A tyrosine projecting from a helix was the most distinctive residue of this site on the target, a bacterial DUF4326 domain-containing protein. Beside it ran loops rich in arginine, lysine and asparagine, with nonpolar side chains among them.

Target sequence: MDVLKVELQNTLVDTNDSNLKKKALDKPIEVVNFYKIGKQIPEDGVYIGRANRNFNLTDSIFANPFPMKDQSEDERTRVITEYKDWFWKQMADKQISKQDLMTLAGKKLVCYCAKLRCHGDVLKETVELLMNNEAEFNNKVKQLQDNKNKVKP

The starting design, a 69-residue helical minibinder: GPPELLEEHQHMYYYMPEEYAEEVNRDMANFYRRLALQETDPENREHYRQYYEMFLRKAEEARRKRLAQ

Computed backbone of the complex, before any changes:
Amino acid sequence: MDVLKVELQNTLVDTNDSNLKKKALDKPIEVVNFYKIGKQIPEDGVYIGRANRNFNLTDSIFANPFPMKDQSEDERTRVITEYKDWFWKQMADKQISKQDLMTLAGKKLVCYCAKLRCHGDVLKETVELLMNNEAEFNNKVKQLQDNKNKVKP
Amino acid sequence: GPPELLEEHQHMYYYMPEEYAEEVNRDMANFYRRLALQETDPENREHYRQYYEMFLRKAEEARRKRLAQ
Repeated sequence: MDVLKVELQNTLVDTNDSNLKKKALDKPIEVVNFYKIGKQIPEDGVYIGRANRNFNLTDSIFANPFPMKDQSEDERTRVITEYKDWFWKQMADKQISKQDLMTLAGKKLVCYCAKLRCHGDVLKETVELLMNNEAEFNNKVKQLQDNKNKVKP
Repeated sequence: GPPELLEEHQHMYYYMPEEYAEEVNRDMANFYRRLALQETDPENREHYRQYYEMFLRKAEEARRKRLAQ
């Protein structure tokens, strides 16, 4: 019997879902373009991009590590798909926590891409899943952790 | 095609929507102009100057396209 699994389940049940849902209802997450908002990170914003010396911006833990090779929609789809898979693995490997994700609640996610699709859309969807359906979020993380550890029968 | 962009600029340049193309390219040009002014190696200085001129042309092209609307 795995005592750690029971303790993790109890810990997750003990998180205060009502506070998380209240924050989501207070202010929606919005992906915004750095250039549209005046090339500054606002007080209610979080930079989600790579380091950039033009603007003294440091690398975000949320940055997309997969560069586009051109501006095509195929390349955009590829890097977003790779980011989504990579980001969920970061969460399954405990490199990114629920606390990290919740720093994005109610924030403007600042990137260079909006209104074009980007990794900011993945972040918004992921945080909204955590806020609105933590059981489903937990199941996805558990499945990724279990698949990593299982030997096929 | 153009020389390889610095890693820190790849996401800014390739992700940008067309409506910001003029401003993004102008910021790139200004960045490389500053690098060229600081660079002591003549070969590197010339490479940065070429980047400056390329991005300045791209900014002007984007400006003309925007104003034609």

All structures and outcomes here were computed with a predictive model, and real binding may differ.

That tyrosine, the target's Y35, was surrounded by binder residues M12, Y20, E23, V24 and D27. The binder's first helix set E7 and E8 against target arginines R50 and R53, and Y14 and Y15 against target M68. Each mutant was compared with the parent, meaning the best design up to that point.

Q50E made no appreciable difference in the prediction. This position on the binder's third helix had no lasting contact with the target as either glutamine or glutamate, so the new charge had no partner there. Binder D27 picked up a contact with target F55, but the starting design remained the parent.

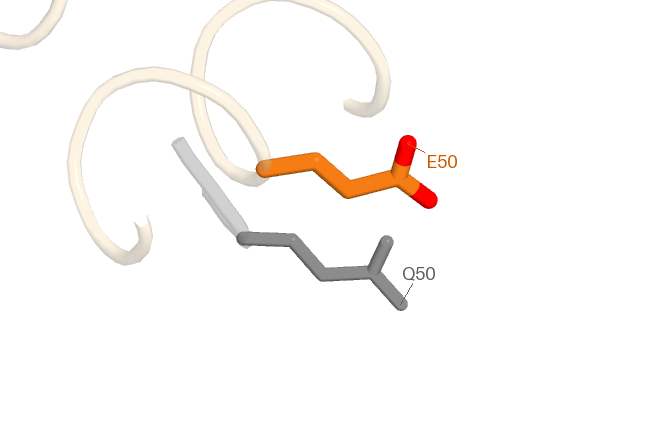
Q50E, with no target residue near enough to draw; close-ups show the old side chain in gray, the new one in orange and target residues in blue. Throughout, dashed lines are the polar contacts of just the one model drawn; some don't hold up in repeat predictions, and the text doesn't count them.

M12R + Y13F + E23N + D27Q underperformed badly in silico, and the model could not place the binder reliably. In the parent, M12 had rested against target Y35 and Y112, and Y13 had made a backbone hydrogen bond to Q71. Binder E23 and D27 had both touched Y35 and formed salt bridges with target K39. Neutralizing those acids while putting a charge on a nonpolar contact was plausibly costly, though no single swap could be blamed.

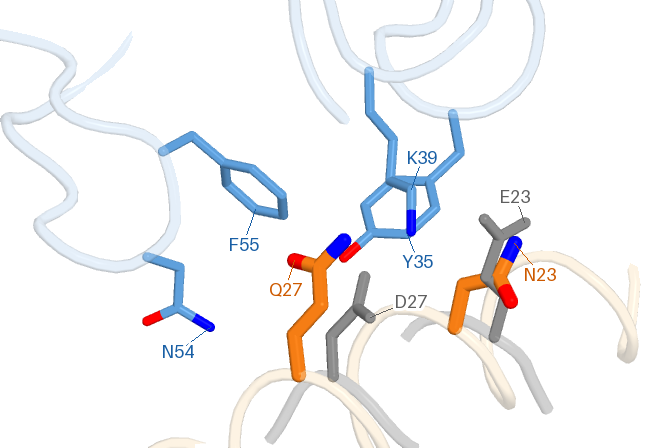
D27Q and E23N laid onto the parent's pose, with target Y35, K39, N54 and F55.

V24A came out level with the parent. The smaller alanine still touched target Y35, and binder M16 gained contacts with Y35 and Y112. Valine's extra methyl groups appeared dispensable, but the swap was not kept.

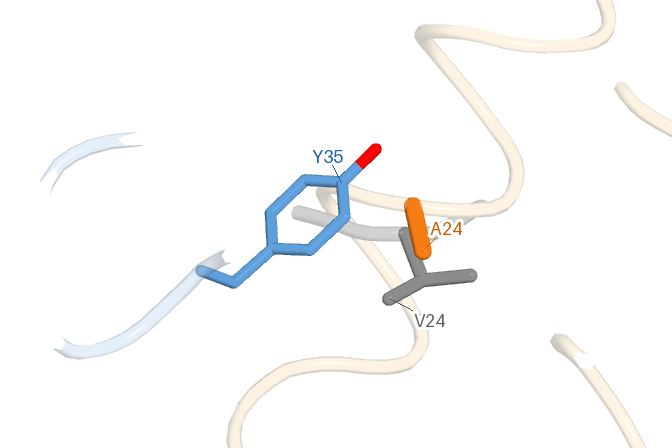
V24A beside target Y35.

For H11E, the predicted effect was positive. Histidine had simply leaned on target R50, whereas glutamate touched G49, R50 and Y112 and hydrogen-bonded to the R50 backbone. Binder M12 also gained a contact with target F55. A flexible side chain with a polar tip probably reached this loop's backbone more easily than the ring had. This mutant became the parent.

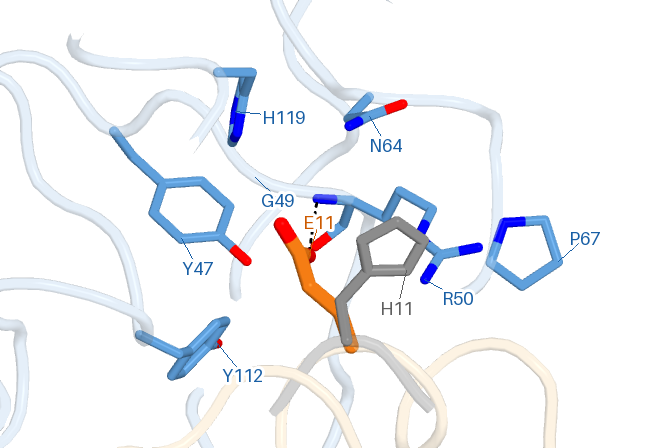
H11E with nearby target residues, including G49, R50 and Y112.

Q10M brought neither a predicted gain nor a loss. The binder's glutamine had only grazed target R50 and P67, and methionine found no regular partner, so little was at stake. Binder M12 regained its contact with target Y35, but the parent stayed.

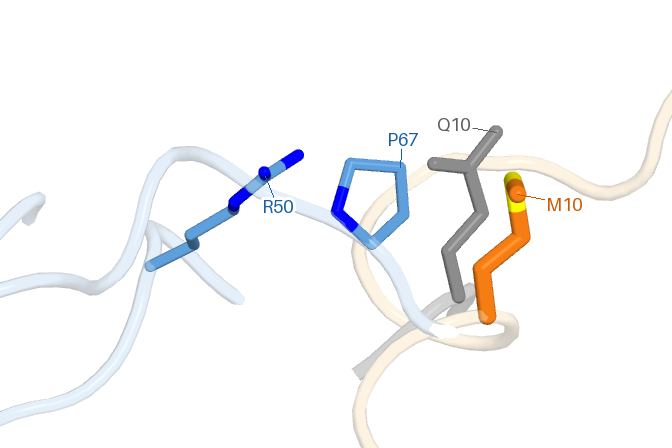
Q10M near target R50 and P67.

Y13L + V24A + M28A + Y32F outperformed the parent in silico. Position 13 lost its backbone hydrogen bond to target Q71, A24 still met Y35, position 28 still only brushed N54, and position 32 stayed clear of the target. Elsewhere, binder L5, E8 and M16 gained contacts with target R53, A51 and Y35, respectively. Binder H9 lost a hydrogen bond to N54, and E11 lost both its bond to the R50 backbone and its contact with Y112. This mixed exchange did not clearly explain the improvement, and V24A alone had been neutral earlier. All four swaps were carried forward.

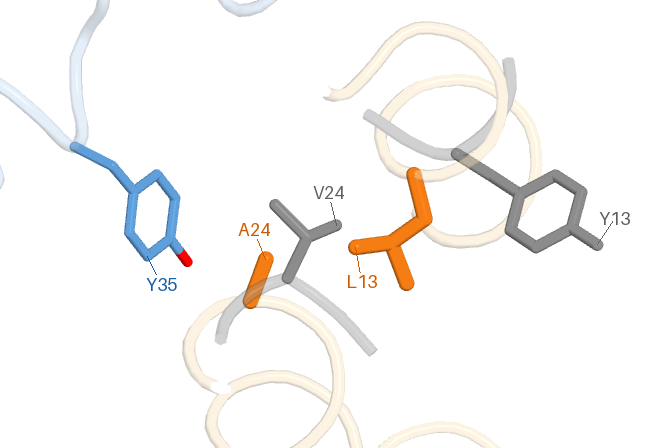
V24A and Y13L, shown with target Y35.

With Y14F + A59Y, the prediction was essentially unchanged. Binder Y14 had lain along target M68, K69, D70 and Q71. Phenylalanine kept M68 and Q71, along with a backbone hydrogen bond to Q71, which suggested that the hydroxyl contributed little. Position 59 was away from the interface before and after. Neither swap was retained.

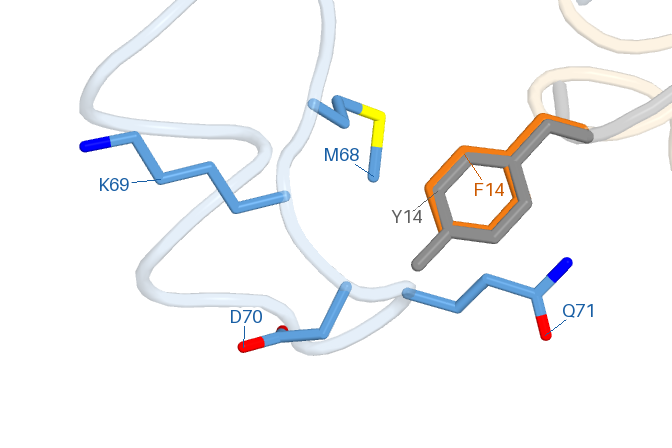
Y14F beside target M68, K69, D70 and Q71.

E8P produced a large predicted loss. The binder's glutamate had touched target A51 and N52 and held R53 through both a salt bridge and a hydrogen bond to its backbone. Proline sat against R50, A51, N52 and Y112 but made neither bond. Losing the carboxylate was a likely cause, although proline also lacks an amide hydrogen and could have disturbed the first helix.

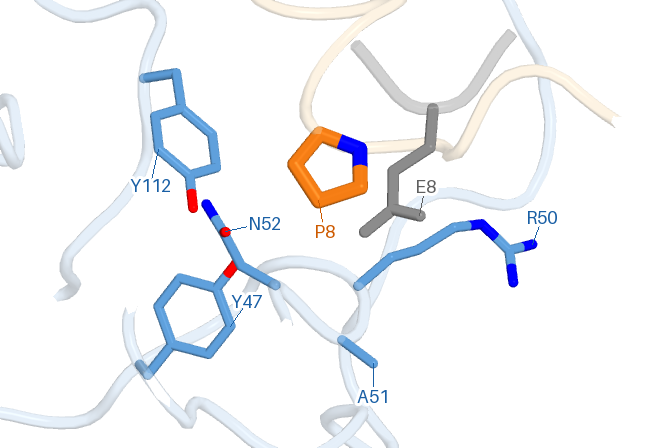
E8P with the old binder laid onto the new pose, among target Y47, R50, A51, N52 and Y112.

L37E + M54E finished about even with the parent in silico and was set aside. Neither binder position engaged the target, before or after. Although the site was rich in basic residues, adding acids out of their reach brought no evident benefit.

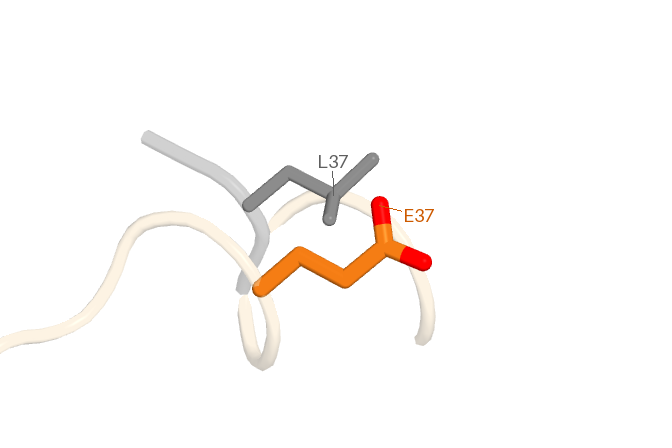
L37E, with no target residue close enough to be shown.

The predicted effect of N44Y was neutral too. Both asparagine and tyrosine at this third-helix position stayed away from the target, leaving the new ring nothing to cover. Binder Y14 lost its contact with target K69 at no apparent cost, and the parent was unchanged.

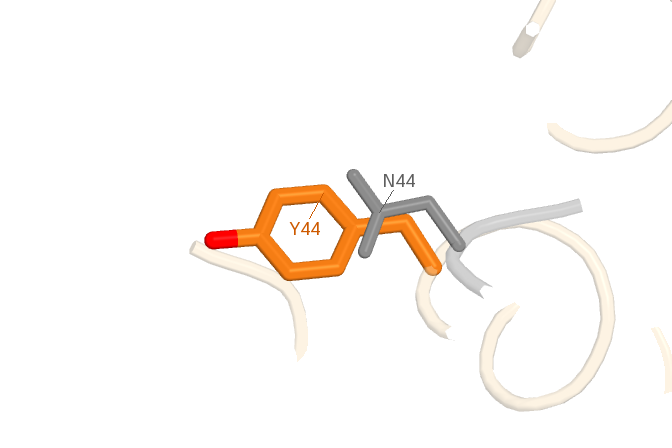
N44Y, with no target residue within drawing range.

M12S came out behind in the prediction. The binder's methionine had lain against target Y112, while serine made no persistent contact, and binder Y14 also slipped off target M68. A long, flexible, nonpolar side chain suits an aromatic neighbor, and serine was probably too short and polar to replace it.

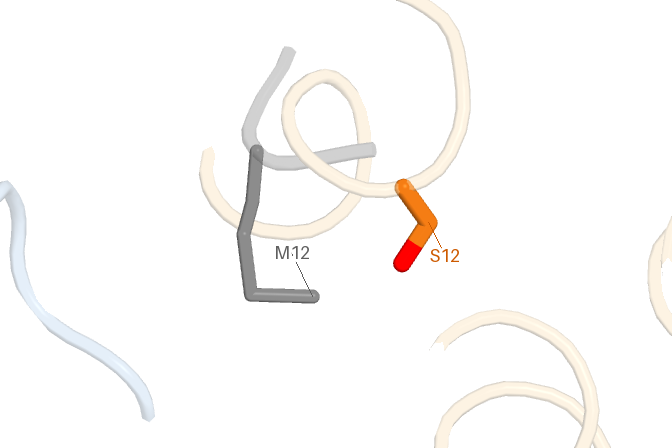
M12S with the old binder laid onto the new pose and no target residue near enough to draw.

E11R + Q38R gave a predicted gain. In this parent, binder E11 had formed a salt bridge with target R50. Arginine instead brought like charges together, yet it lay against R50 and P67 and hydrogen-bonded to the backbone of N64 and P65. Binder Y15 also gained a contact with target V79.

Arginine's long chain and hydrogen-bond donors suit exposed backbone carbonyls, which may have outweighed the repulsion. As with H11E, reaching the target's backbone seemed to matter more than the sign of the charge. Position 38 never engaged the target, making R11 the likelier contributor, but the swaps were not tested separately. Both passed into the new parent.

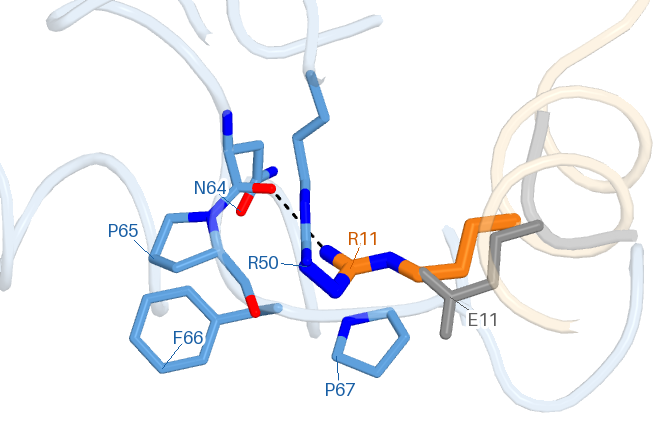
E11R with target R50, N64, P65, F66 and P67.

A28I left the predicted standing where it was. Like methionine and alanine before it, isoleucine at this binder position only skimmed target N54. The added bulk apparently found nothing to fill, and alanine stayed.

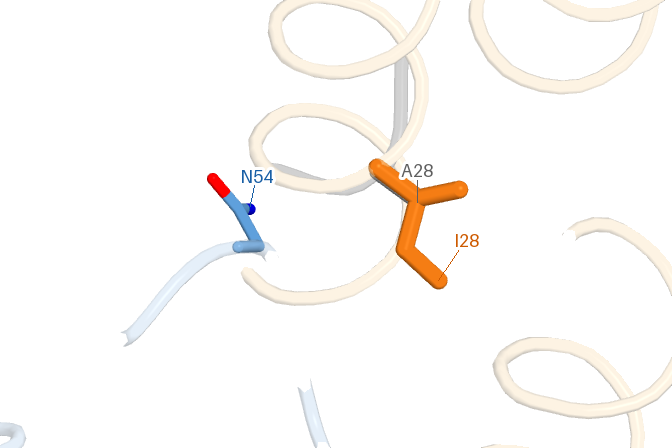
A28I near target N54.

L13S + Y15E fell far behind in the prediction, with no dependable placement of the binder. In the parent, L13 had made a backbone hydrogen bond to target Q71, something serine could in principle also do. Binder Y15 had hydrogen-bonded to target N64 and the F66 backbone while nestling against M68, V79 and C113. Glutamate would have put a charge among those nonpolar groups without the ring's broad surface. That made Y15E the stronger suspect, though L13S could not be cleared.

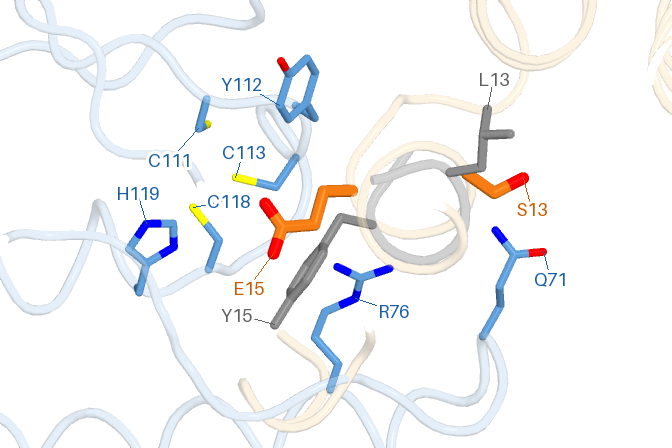
Y15E and L13S laid onto the parent's pose, with target residues including Q71, R76, Y112 and C113.

For L5E, the predicted effect was strongly negative, and the binding mode became uncertain. The binder's leucine had rested against target R53. An acid beside an arginine might look attractive, but arginine also offers a hydrocarbon stretch for nonpolar packing, and R53 already had a salt bridge with binder E8. Glutamate may have sacrificed that packing while crowding the acids nearby.

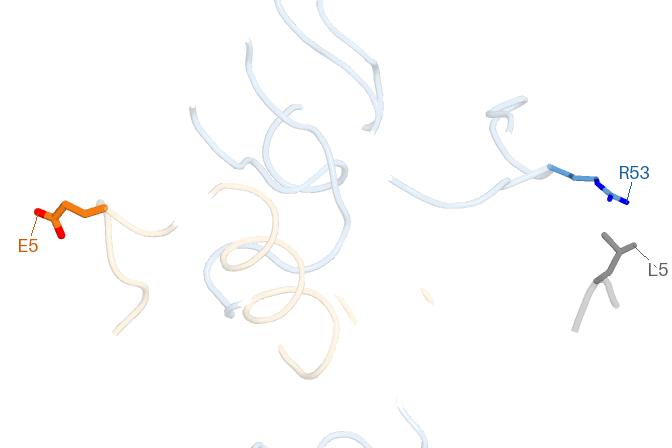
L5E laid onto the parent's pose, beside target R53.

E8R + L13F underperformed by a wide margin in silico, again without a trustworthy pose. Binder E8 had been paired with target R53, and L13 had bonded through its backbone to Q71. Charge reversal would have replaced the attraction to R53 with repulsion, a reading consistent with the loss on E8P. However, phenylalanine at position 13 had also appeared in an earlier mutant that fared badly, so its share remained unresolved.

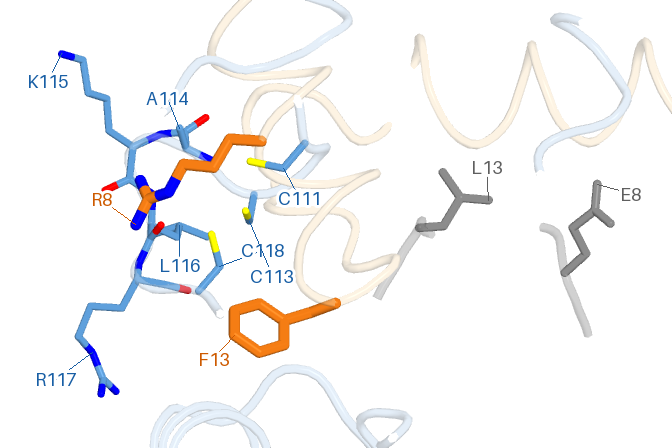
E8R and L13F laid onto the parent's pose, with target residues C111 and C113 through C118.

The best design overall was therefore the one produced by E11R + Q38R. It differed from the start by H11R + Y13L + V24A + M28A + Y32F + Q38R, came out far ahead of it in the prediction, and had a confidently modelled interface.

Final sequence: GPPELLEEHQRMLYYMPEEYAEEANRDAANFFRRLALRETDPENREHYRQYYEMFLRKAEEARRKRLAQ

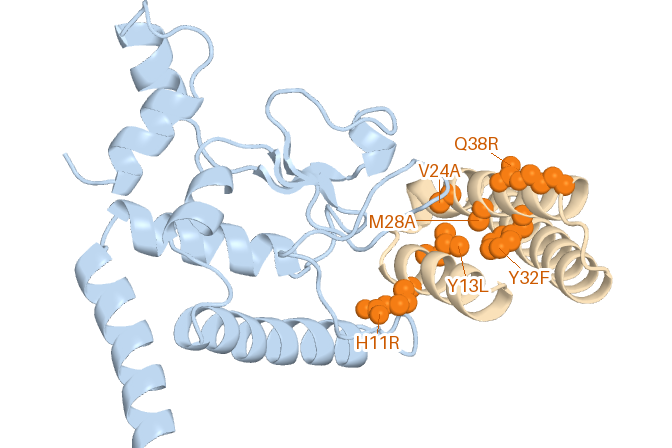
The final complex, with the target in pale blue, the binder in pale orange and side chains that differ from the start as orange spheres.

The predictions favored a binder whose first helix supplied leucine at position 5 and glutamate at 8 for target R53, and a long nonpolar side chain at 12 for Y112. At binder position 11, they favored a flexible polar residue able to reach the target's backbone, with arginine in the best design. Position 14 accepted either aromatic residue tried against target M68, while tyrosine at 15 combined hydrogen bonds with nonpolar packing.

Around target Y35, the best model retained binder M16, Y20 and a small residue at 24, with acids at 23 and 27 paired to target K39. Binder P17 met target C113 and L116, and F31 met R53 and N54. Of these positions, only 24 was varied alone.

The predictions disfavored an acid at binder position 5, proline at 8 and serine at 12. Less certainly, because other swaps came with them, they argued against arginine at 8 or 12, glutamate at 15 and neutralizing 23 and 27. Charge or bulk added away from the interface generally made little predicted difference.